# A nanobody against rat glutathione S-transferase alpha-4

A glutamate set among hydrophobic side chains marks this largely helical site on the C-terminal domain of rat glutathione S-transferase alpha-4. All structures and binding effects described here come from computation, not experiment.

Target sequence: DLKERVRIDMYADGTQDLMMMIIGAPFKAPQEKEESLALAVKRAKNRYFPVFEKILKDHGEAFLVGNQLSWADIQLLEAILMVEEVSAPVLSDFPLLQAFKTRISNIPTIKKFLQPGSQRKPPP

Starting nanobody: QVQLVESGGGMVQPGGSLRLSCAASGFTSIIRYMSWVRRAPGKGPEWVSVIFLLPGNTSYADSVEGRFTISRDNAKNTLYLQMNSLKPEDTALYYCARYYFLGGNREVYWGQGTQVTVSS

The predicted pose of the binder on its target:
């Protein structure tokens, strides 16, 4: 459905605003930093993730659009991973997004960028 | 010890080009998401560009869109900013910044910056 594809693209585009809130937070005063991060998590849980959870439920396919990996899948995965770095339990109410994360993360061309234990902890 | 070292700044005429580098050391992995940030004289920090984890996922401030390109070389653990069609308003101290939020850590790492001066 063309309207559905436009809606998916619109919401996927919107997650970039969410990611930019997270990226921008360290340039704020300490109180504002934590407020901005909390707001980003809240928007993910209340605005974006419920929409994508429903799309996955209604679509029934492995990908957001059609039956092949698309830009929308990549954008959603990136947003999920970034929000999880801020709040680990963010997907607790979204089992289809949990499955989506695992499924897309294991695609070979993507998996090589996500290998566990490949980052070092920054110094204190 | 994690370190970020910017280089490639200098003086250039309007319309010119520069390529900034950010060498990351103390990391054992590819660069995940990192930003270029600049501070013009008398102004606060301004976000310029970010490169995210997955291939091709980048974003730019409106003021530099179409003129600047962020990229990375995972083999060299190095972040780049190609700056074309430079304008006097691009004059600033340019920093790379890396985020780390895992395990409740909310740290941002900065380099010392590299000066870009665009003047006649």
């Amino acid at each position: 459905d063309l309207k559905e594809r436009v809606r998916i693209d619109m919401y996927a585009d919107g997650t970039q605003d969410l990611m930019m809130m997270i990226i921008g937070a360290p340039f704020k005063a300490p109180q504002e930093k934590e407020e901005s991060l909390a707001l980003a998590v809240k928007r993910a849980k209340n605005r974006y993730f419920p929409v994508f959870e429903k799309i996955l439920k209604d679509h029934g396919e492995a990908f957001l659009v059609g039956n092949q990996l698309s830009w929308a899948d990549i954008q959603l995965l990136e947003a999920i991973l970034m929000v999880e770095e801020v709040s680990a339990p963010v997907l607790s109410d979204f089992p289809l997004l949990q499955a989506f994360k695992t499924r897309i993360s294991n695609i070979p061309t993507i998996k090589k960028f996500l290998q566990p234990g490949s980052q070092r902890k920054p110094p204190p | 010890q994690v370190q970020l070292v910017e280089s490639g700044g200098g003086m250039v005429q309007p319309g010119g080009s520069l390529r900034l580098s950010c060498a990351a050391s103390g990391f054992t992995s590819i660069i995940r998401y990192m930003s270029w940030v600049r501070r013009a004289p008398g102004k606060g920090p301004e976000w310029v560009s970010v490169i995210f984890l997955l291939p091709g996922n980048t974003s730019y401030a409106d003021s530099v869109e179409g003129r600047f390109t962020i990229s990375r070389d995972n083999a060299k653990n190095t972040l780049y900013l190609q700056m074309n069609s430079l304008k006097p308003e691009d004059t600033a101290l340019y920093y790379c910044a890396r985020y780390y939020f895992l395990g409740g850590n909310r740290e941002v790492y900065w380099g010392q910056g590299t000066q870009v001066t665009v003047s006649s």

That glutamate is target Glu78. Numbering runs sequentially along each chain, and residues belong to the binder unless identified as the target's. Each candidate is made from, and compared with, the baseline, meaning the best design so far.

## The CDR loops and the target's helices and tail

Problem: Tyr33 lies against target Ile23, Met82 and Glu85, hydrogen-bonding to the last. Does mutating tyrosine 33 to threonine improve binding?

Solution: No, predicted binding is worse. No reliable pose emerges, but threonine is probably too short to replace the ring and its hydroxyl.

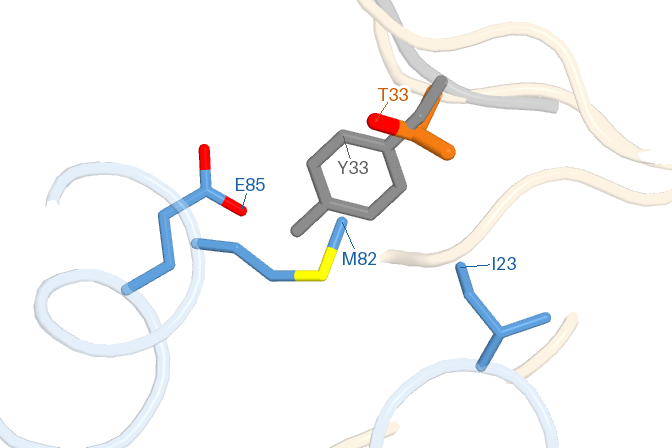
Tyrosine 33 (gray) to threonine (orange), overlaid on the baseline pose, with target Ile23, Met82 and Glu85 (blue). Only one of the repeated predictions is pictured each time, with dashes for its possible hydrogen bonds; a bond that most other predictions lack is treated as absent in the text.

Problem: Leu54 touches target Ile74 and Glu78, its backbone hydrogen-bonding to the latter, while Tyr100 meets target Pro122. Which way, if any, do leucine 54 to methionine and tyrosine 100 to leucine move binding?

Solution: Predicted binding stays about level, and the baseline stands. Met54 keeps leucine's contacts, while Leu100 finds no steady partner. Tyr33 loses some contacts, perhaps offset by Trp47 reaching target Phe27.

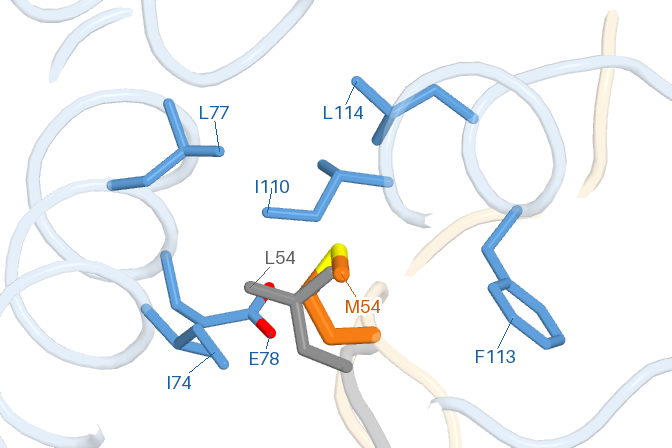
Leucine 54 to methionine, with target Ile74, Glu78 and Phe113.

Problem: Thr28 touches target Arg120. Tyr99 rests on target Ile23 and Pro26, hydrogen-bonding to the isoleucine's backbone. Is binding impaired by threonine 28 to asparagine plus tyrosine 99 to lysine?

Solution: Yes, severely, according to the prediction, which yields no dependable pose. Lysine may suit that nonpolar patch poorly, though either mutation could be responsible.

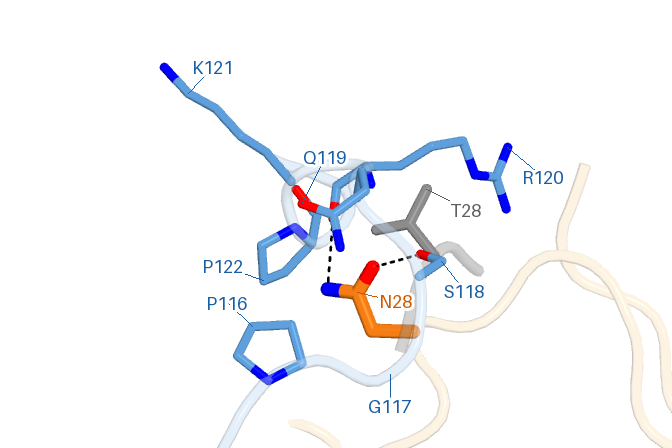
Threonine 28 to asparagine, with target Gln119, Arg120 and Lys121.

Problem: Arg32 forms a salt bridge with target Glu85. Does arginine 32 to glycine strengthen binding?

Solution: No, computed binding weakens. The candidate cannot be placed with confidence; losing the charge pair and loosening CDR1 are both plausible causes.

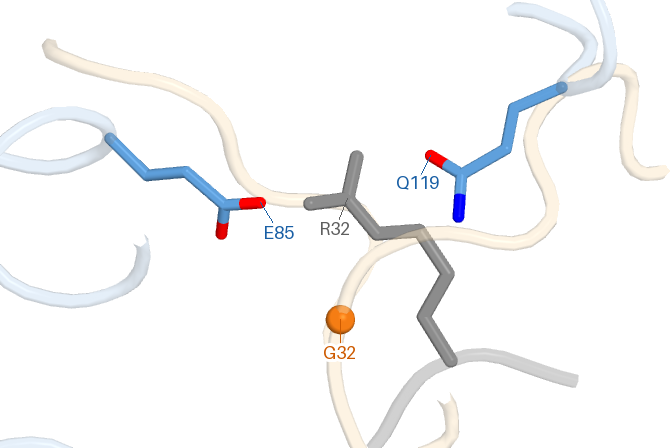
Arginine 32 to glycine, overlaid on the baseline pose, with target Glu85 and Gln119.

Problem: Tyr109 leans on target Pro123. In what direction, if any, does tyrosine 109 to aspartate move binding?

Solution: Downward, in the prediction. The pose is uncertain, but aromatic rings pack well against proline, and a small carboxylate is probably a poor substitute.

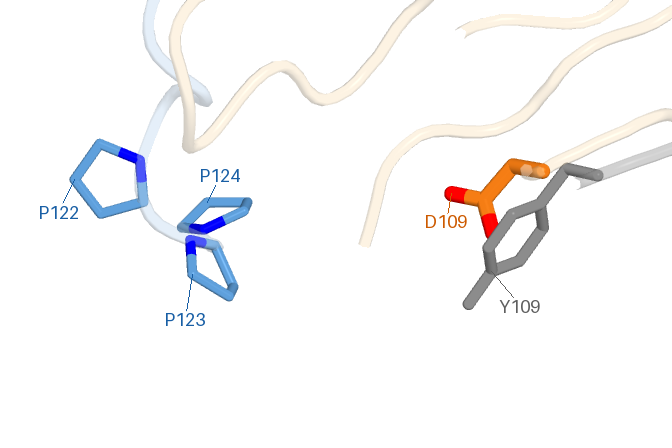
Tyrosine 109 to aspartate, with target Pro122, Pro123 and Pro124.

Problem: The binder's Phe27 grazes target Arg120, and Tyr99 holds target Ile23 and Pro26. Does binding suffer from phenylalanine 27 to arginine with tyrosine 99 to valine?

Solution: Yes, it is predicted to suffer. Arg27 only brushes target Gly117, and Val99 has no stable contact. The pose shifts, costing CDR2 contacts with target Glu78 and Phe113 and bringing Arg106 near the like-charged target Lys33. Both candidates lacking Tyr99 fare poorly, suggesting that it matters, although neither isolates it.

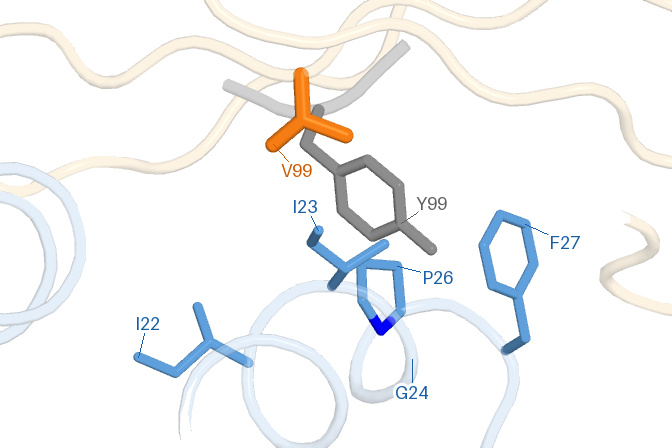
Tyrosine 99 to valine, with target Ile23, Pro26 and Phe27.

## The hydrophobic face and its borders

Problem: Ser29 has no steady partner, whereas Phe52 sits among target Met19, Met20, Ile23, Glu78 and Met82. Do serine 29 to asparagine and phenylalanine 52 to arginine improve binding?

Solution: No, modelled binding is worse, with no trustworthy pose. Burying arginine's charge among methionines seems the likelier cause, even with a glutamate nearby.

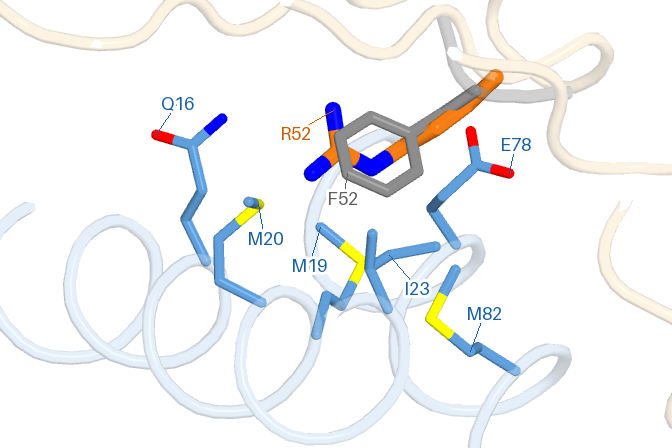
Phenylalanine 52 to arginine, overlaid on the baseline pose, with target Met19, Met20, Ile23 and Met82.

Problem: In CDR3, Arg106 pairs with target Glu34, touches target Leu37 and hydrogen-bonds through its backbone to target Lys33. Which way, if any, does arginine 106 to tryptophan move binding?

Solution: Predicted binding moves upward, and this candidate becomes the baseline. Trp106 keeps the backbone bond, covers target Ile22, Pro26 and Leu37, and hydrogen-bonds to that isoleucine's backbone. The pose shifts, and Glu107 pairs with target Lys33. The indole's fit apparently outweighs losing arginine's salt bridge and some Tyr33 and Phe101 contacts.

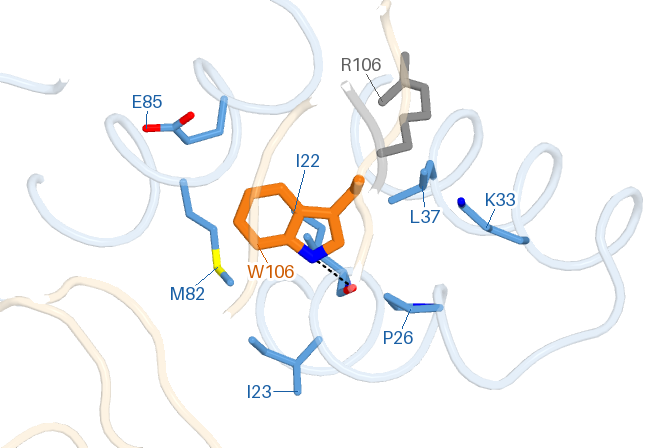
Arginine 106 to tryptophan, with target Ile22, Pro26, Lys33 and Leu37.

Problem: Thr28 now skims target Gln119, and Asn57 hydrogen-bonds to target Glu78. Is binding impaired by threonine 28 to leucine with asparagine 57 to histidine?

Solution: Yes, the predicted loss is large. Histidine may fit poorly beside the glutamate, but without a reliable pose the contacts cannot explain the result.

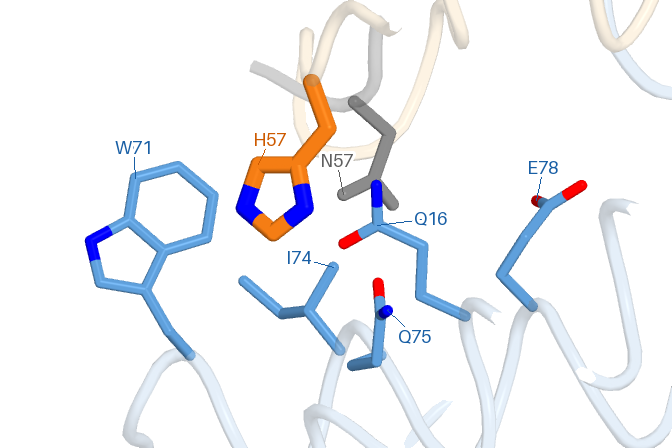
Asparagine 57 to histidine, with target Gln16, Gln75 and Glu78.

Problem: Tyr33 touches target Met82, and Glu107 pairs with target Lys33. Do tyrosine 33 to leucine and glutamate 107 to tyrosine make binding tighter?

Solution: No, computed binding is far weaker. Leu33 reaches target Ile23 and Met82, but Tyr107 makes no lasting contact. Arg32's salt bridge and Trp106's hydrogen bond to target Ile22 also disappear, so lost polar interactions probably contribute.

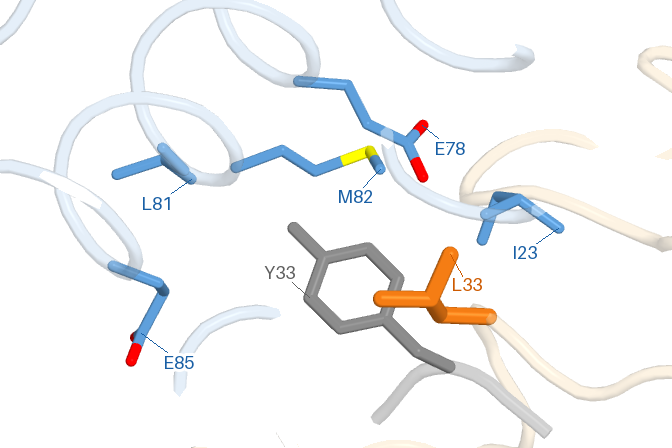
Tyrosine 33 to leucine, with target Ile23, Met82 and Glu85.

## CDR3 near target Glu85 and Val86

Problem: Leu53 touches target Phe113 and Leu114, its backbone bonding to target Glu78. Phe101 touches target Glu85 and Val86 and shares a backbone hydrogen bond with target Arg120. Where, if anywhere, do leucine 53 to proline and phenylalanine 101 to leucine take binding?

Solution: Upward, by prediction, and both mutations join the baseline. The new residues make only glancing contact, but Ile31, Tyr33 and Trp106 gain packing against target Phe113, Ile23 and Val86, respectively. Smaller side chains may let their neighbours settle closer.

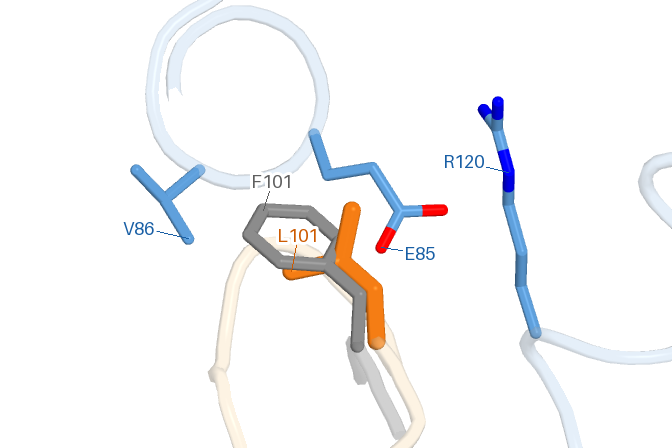
Phenylalanine 101 to leucine, with target Glu85, Val86 and Arg120.

Problem: Leu101 just brushes target Glu85. Is binding harmed by reverting leucine 101 to phenylalanine?

Solution: Yes, predicted binding falls sharply. Phe101 contacts target Leu37 and Val86, while Trp106 loses that valine. The two rings seem to compete for one surface, which would explain leucine's advantage.

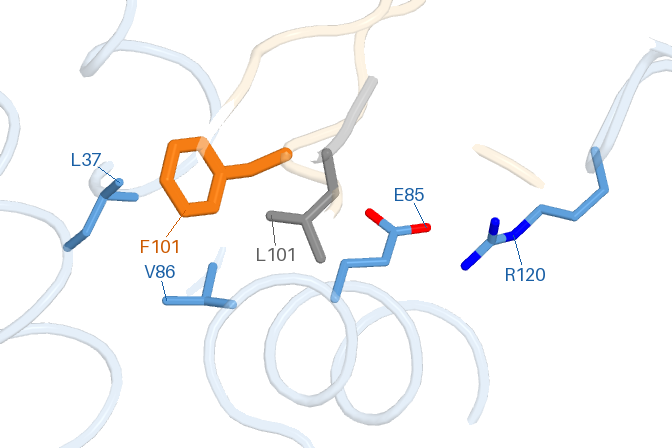
Leucine 101 to phenylalanine, with target Leu37, Glu85 and Val86.

Problem: Leu101 grazes target Glu85, while Trp106 spans target Ile22, Pro26, Leu37, Glu85 and Val86. Does leucine 101 to phenylalanine with tryptophan 106 to leucine improve binding?

Solution: No, modelled binding is worse. Phe101 meets target Glu85 and Val86; Leu106 retains target Ile22, Pro26 and Leu37 but lacks the indole's hydrogen bond. The drop is milder than with Phe101 alone, consistent with less crowding.

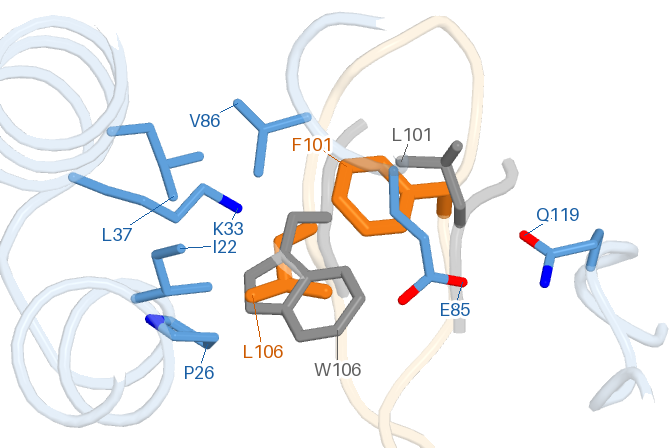
Tryptophan 106 to leucine and leucine 101 to phenylalanine, with target Ile22, Leu37 and Val86.

Problem: Besides its broad packing, Trp106 hydrogen-bonds to target Ile22 and Lys33. In what direction, if any, does tryptophan 106 to leucine alone move binding?

Solution: Computed binding goes down. Leu106 holds only target Ile22 and Pro26, and Val2 and Tyr100 release the target's tail prolines. Hydrophobicity alone appears insufficient without tryptophan's breadth and hydrogen-bond donor.

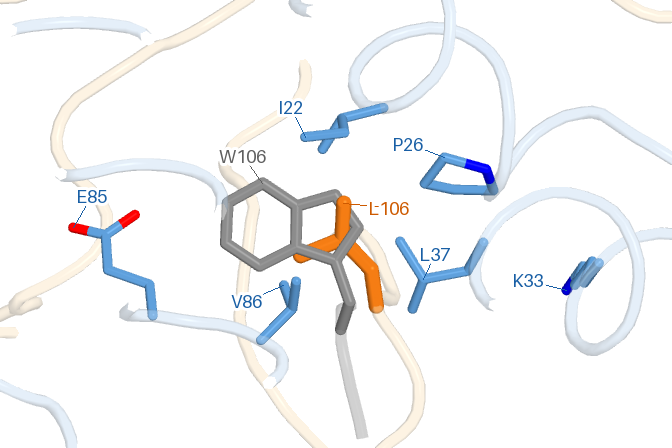
Tryptophan 106 to leucine, with target Ile22, Pro26, Lys33 and Leu37.

## CDR2 near target Gln75 and Glu78

Problem: Pro55 rests on target Phe113, and Asn57 now hydrogen-bonds to target Gln16. Is binding impaired by proline 55 to leucine with asparagine 57 to arginine?

Solution: Not at all; predicted binding is enhanced, and both mutations are carried forward. Leu55 lies against target Trp71, Ile74 and Gln75. Arg57 forms a salt bridge with target Asp13, touches target Gln16 and hydrogen-bonds to target Gln75. Longer reach probably helps, though neither mutation can take sole credit.

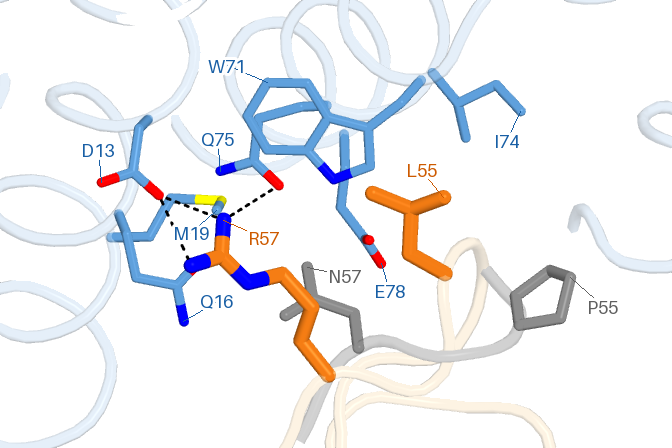
Asparagine 57 to arginine and proline 55 to leucine, with target Asp13, Gln16, Trp71 and Gln75.

Problem: Phe52 nestles among target Met19, Met20, Ile23 and Met82, while Arg57 engages target Asp13, Gln16 and Gln75. Do phenylalanine 52 to histidine and arginine 57 to proline strengthen binding?

Solution: No, predicted binding is far worse, and no convincing pose is found. Histidine is probably too polar for the methionine patch, while proline removes arginine's interactions and may distort CDR2.

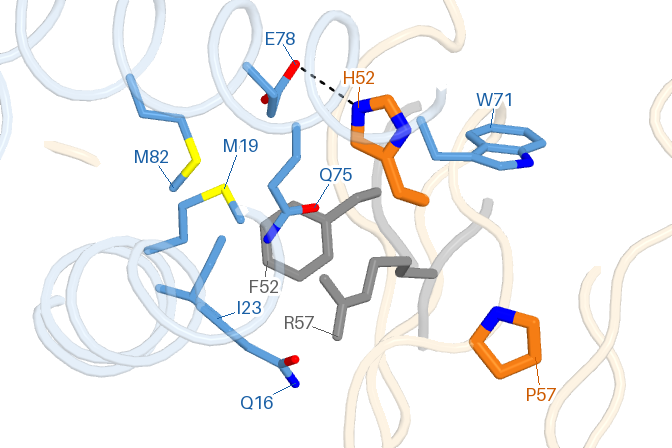
Phenylalanine 52 to histidine and arginine 57 to proline, with target Gln16, Met19, Gln75 and Met82.

Problem: Leu55 covers target Trp71, Ile74 and Gln75; Leu102 has no regular partner. Which way, if any, do leucine 55 to glycine and leucine 102 to glutamate move binding?

Solution: Downward, in the model. Glu102 gains a salt bridge with target Lys121, but Gly55 loses steady contact, Pro53 leaves target Glu78 and Arg57 no longer pairs with target Asp13. A looser CDR2 may cost more than the new bridge returns.

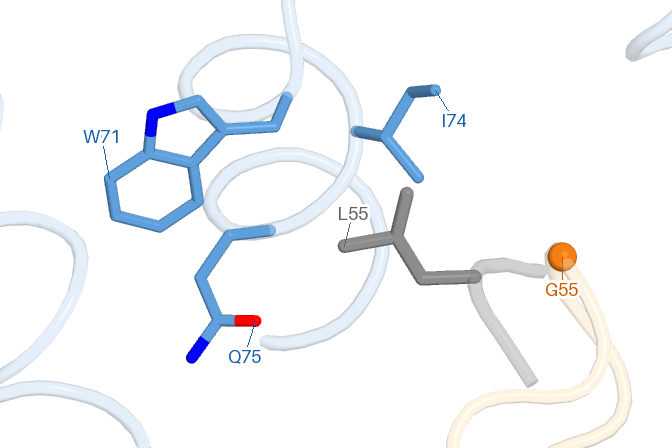
Leucine 55 to glycine, with target Trp71, Ile74 and Gln75.

Problem: Leu55 offers a nonpolar surface to target Trp71, Ile74 and Gln75. Is binding impaired by leucine 55 to aspartate?

Solution: No, predicted binding is roughly preserved, and the baseline stays. Asp55 touches target Ile74, Gln75 and Glu78, its backbone bonding to that glutamate. New hydrogen bonds from Tyr33 and Arg57 to the target's backbone may help offset the like charges and Arg57's lost salt bridge.

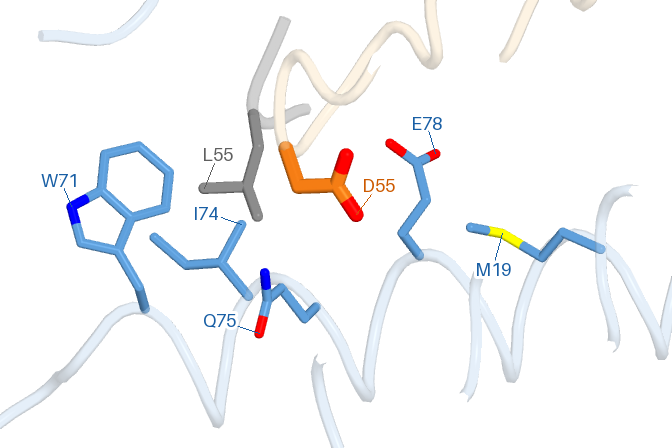
Leucine 55 to aspartate, with target Ile74, Gln75 and Glu78.

## The whole interface

The best design combines leucine 53 to proline, proline 55 to leucine, asparagine 57 to arginine, phenylalanine 101 to leucine and arginine 106 to tryptophan. It is predicted to bind far better than the start, with a confidently modelled interface.

Final sequence: QVQLVESGGGMVQPGGSLRLSCAASGFTSIIRYMSWVRRAPGKGPEWVSVIFPLLGRTSYADSVEGRFTISRDNAKNTLYLQMNSLKPEDTALYYCARYYLLGGNWEVYWGQGTQVTVSS

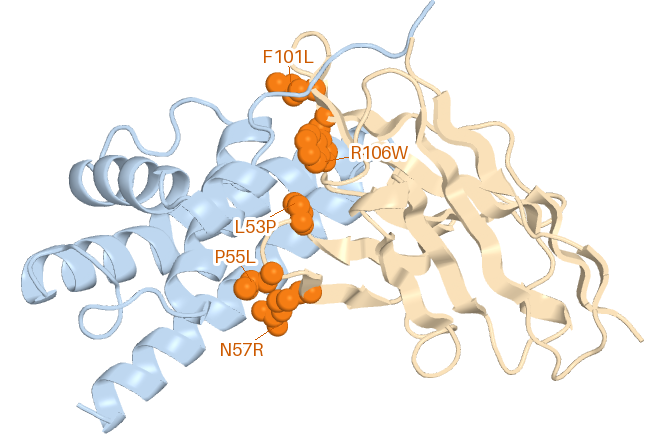
The final complex, with the target pale blue, the binder pale orange and side chains differing from the start as orange spheres.

The predictions favor aromatic residues on this target's hydrophobic face. The clearest cases are Trp106, against target Ile22, Pro26 and Leu37, and Tyr33, against target Met82. Beside Trp106, position 101 does better with leucine than with a second ring. Phe52 in the methionine patch and Tyr99 at target Ile23 also appear important, though only paired mutations support this.

Around that core, the predictions favor complementary charges: Arg32 facing target Glu85 and, less certainly, Glu107 facing target Lys33 and Arg57 near target Asp13. Target Glu78 takes a hydrogen bond from the CDR2 backbone, and nearby position 55 accepts leucine or aspartate. The computed results argue against shrinking residues 32, 33 or 106 and against aspartate at 109, and more tentatively against polar residues at 52 and glycine at 55.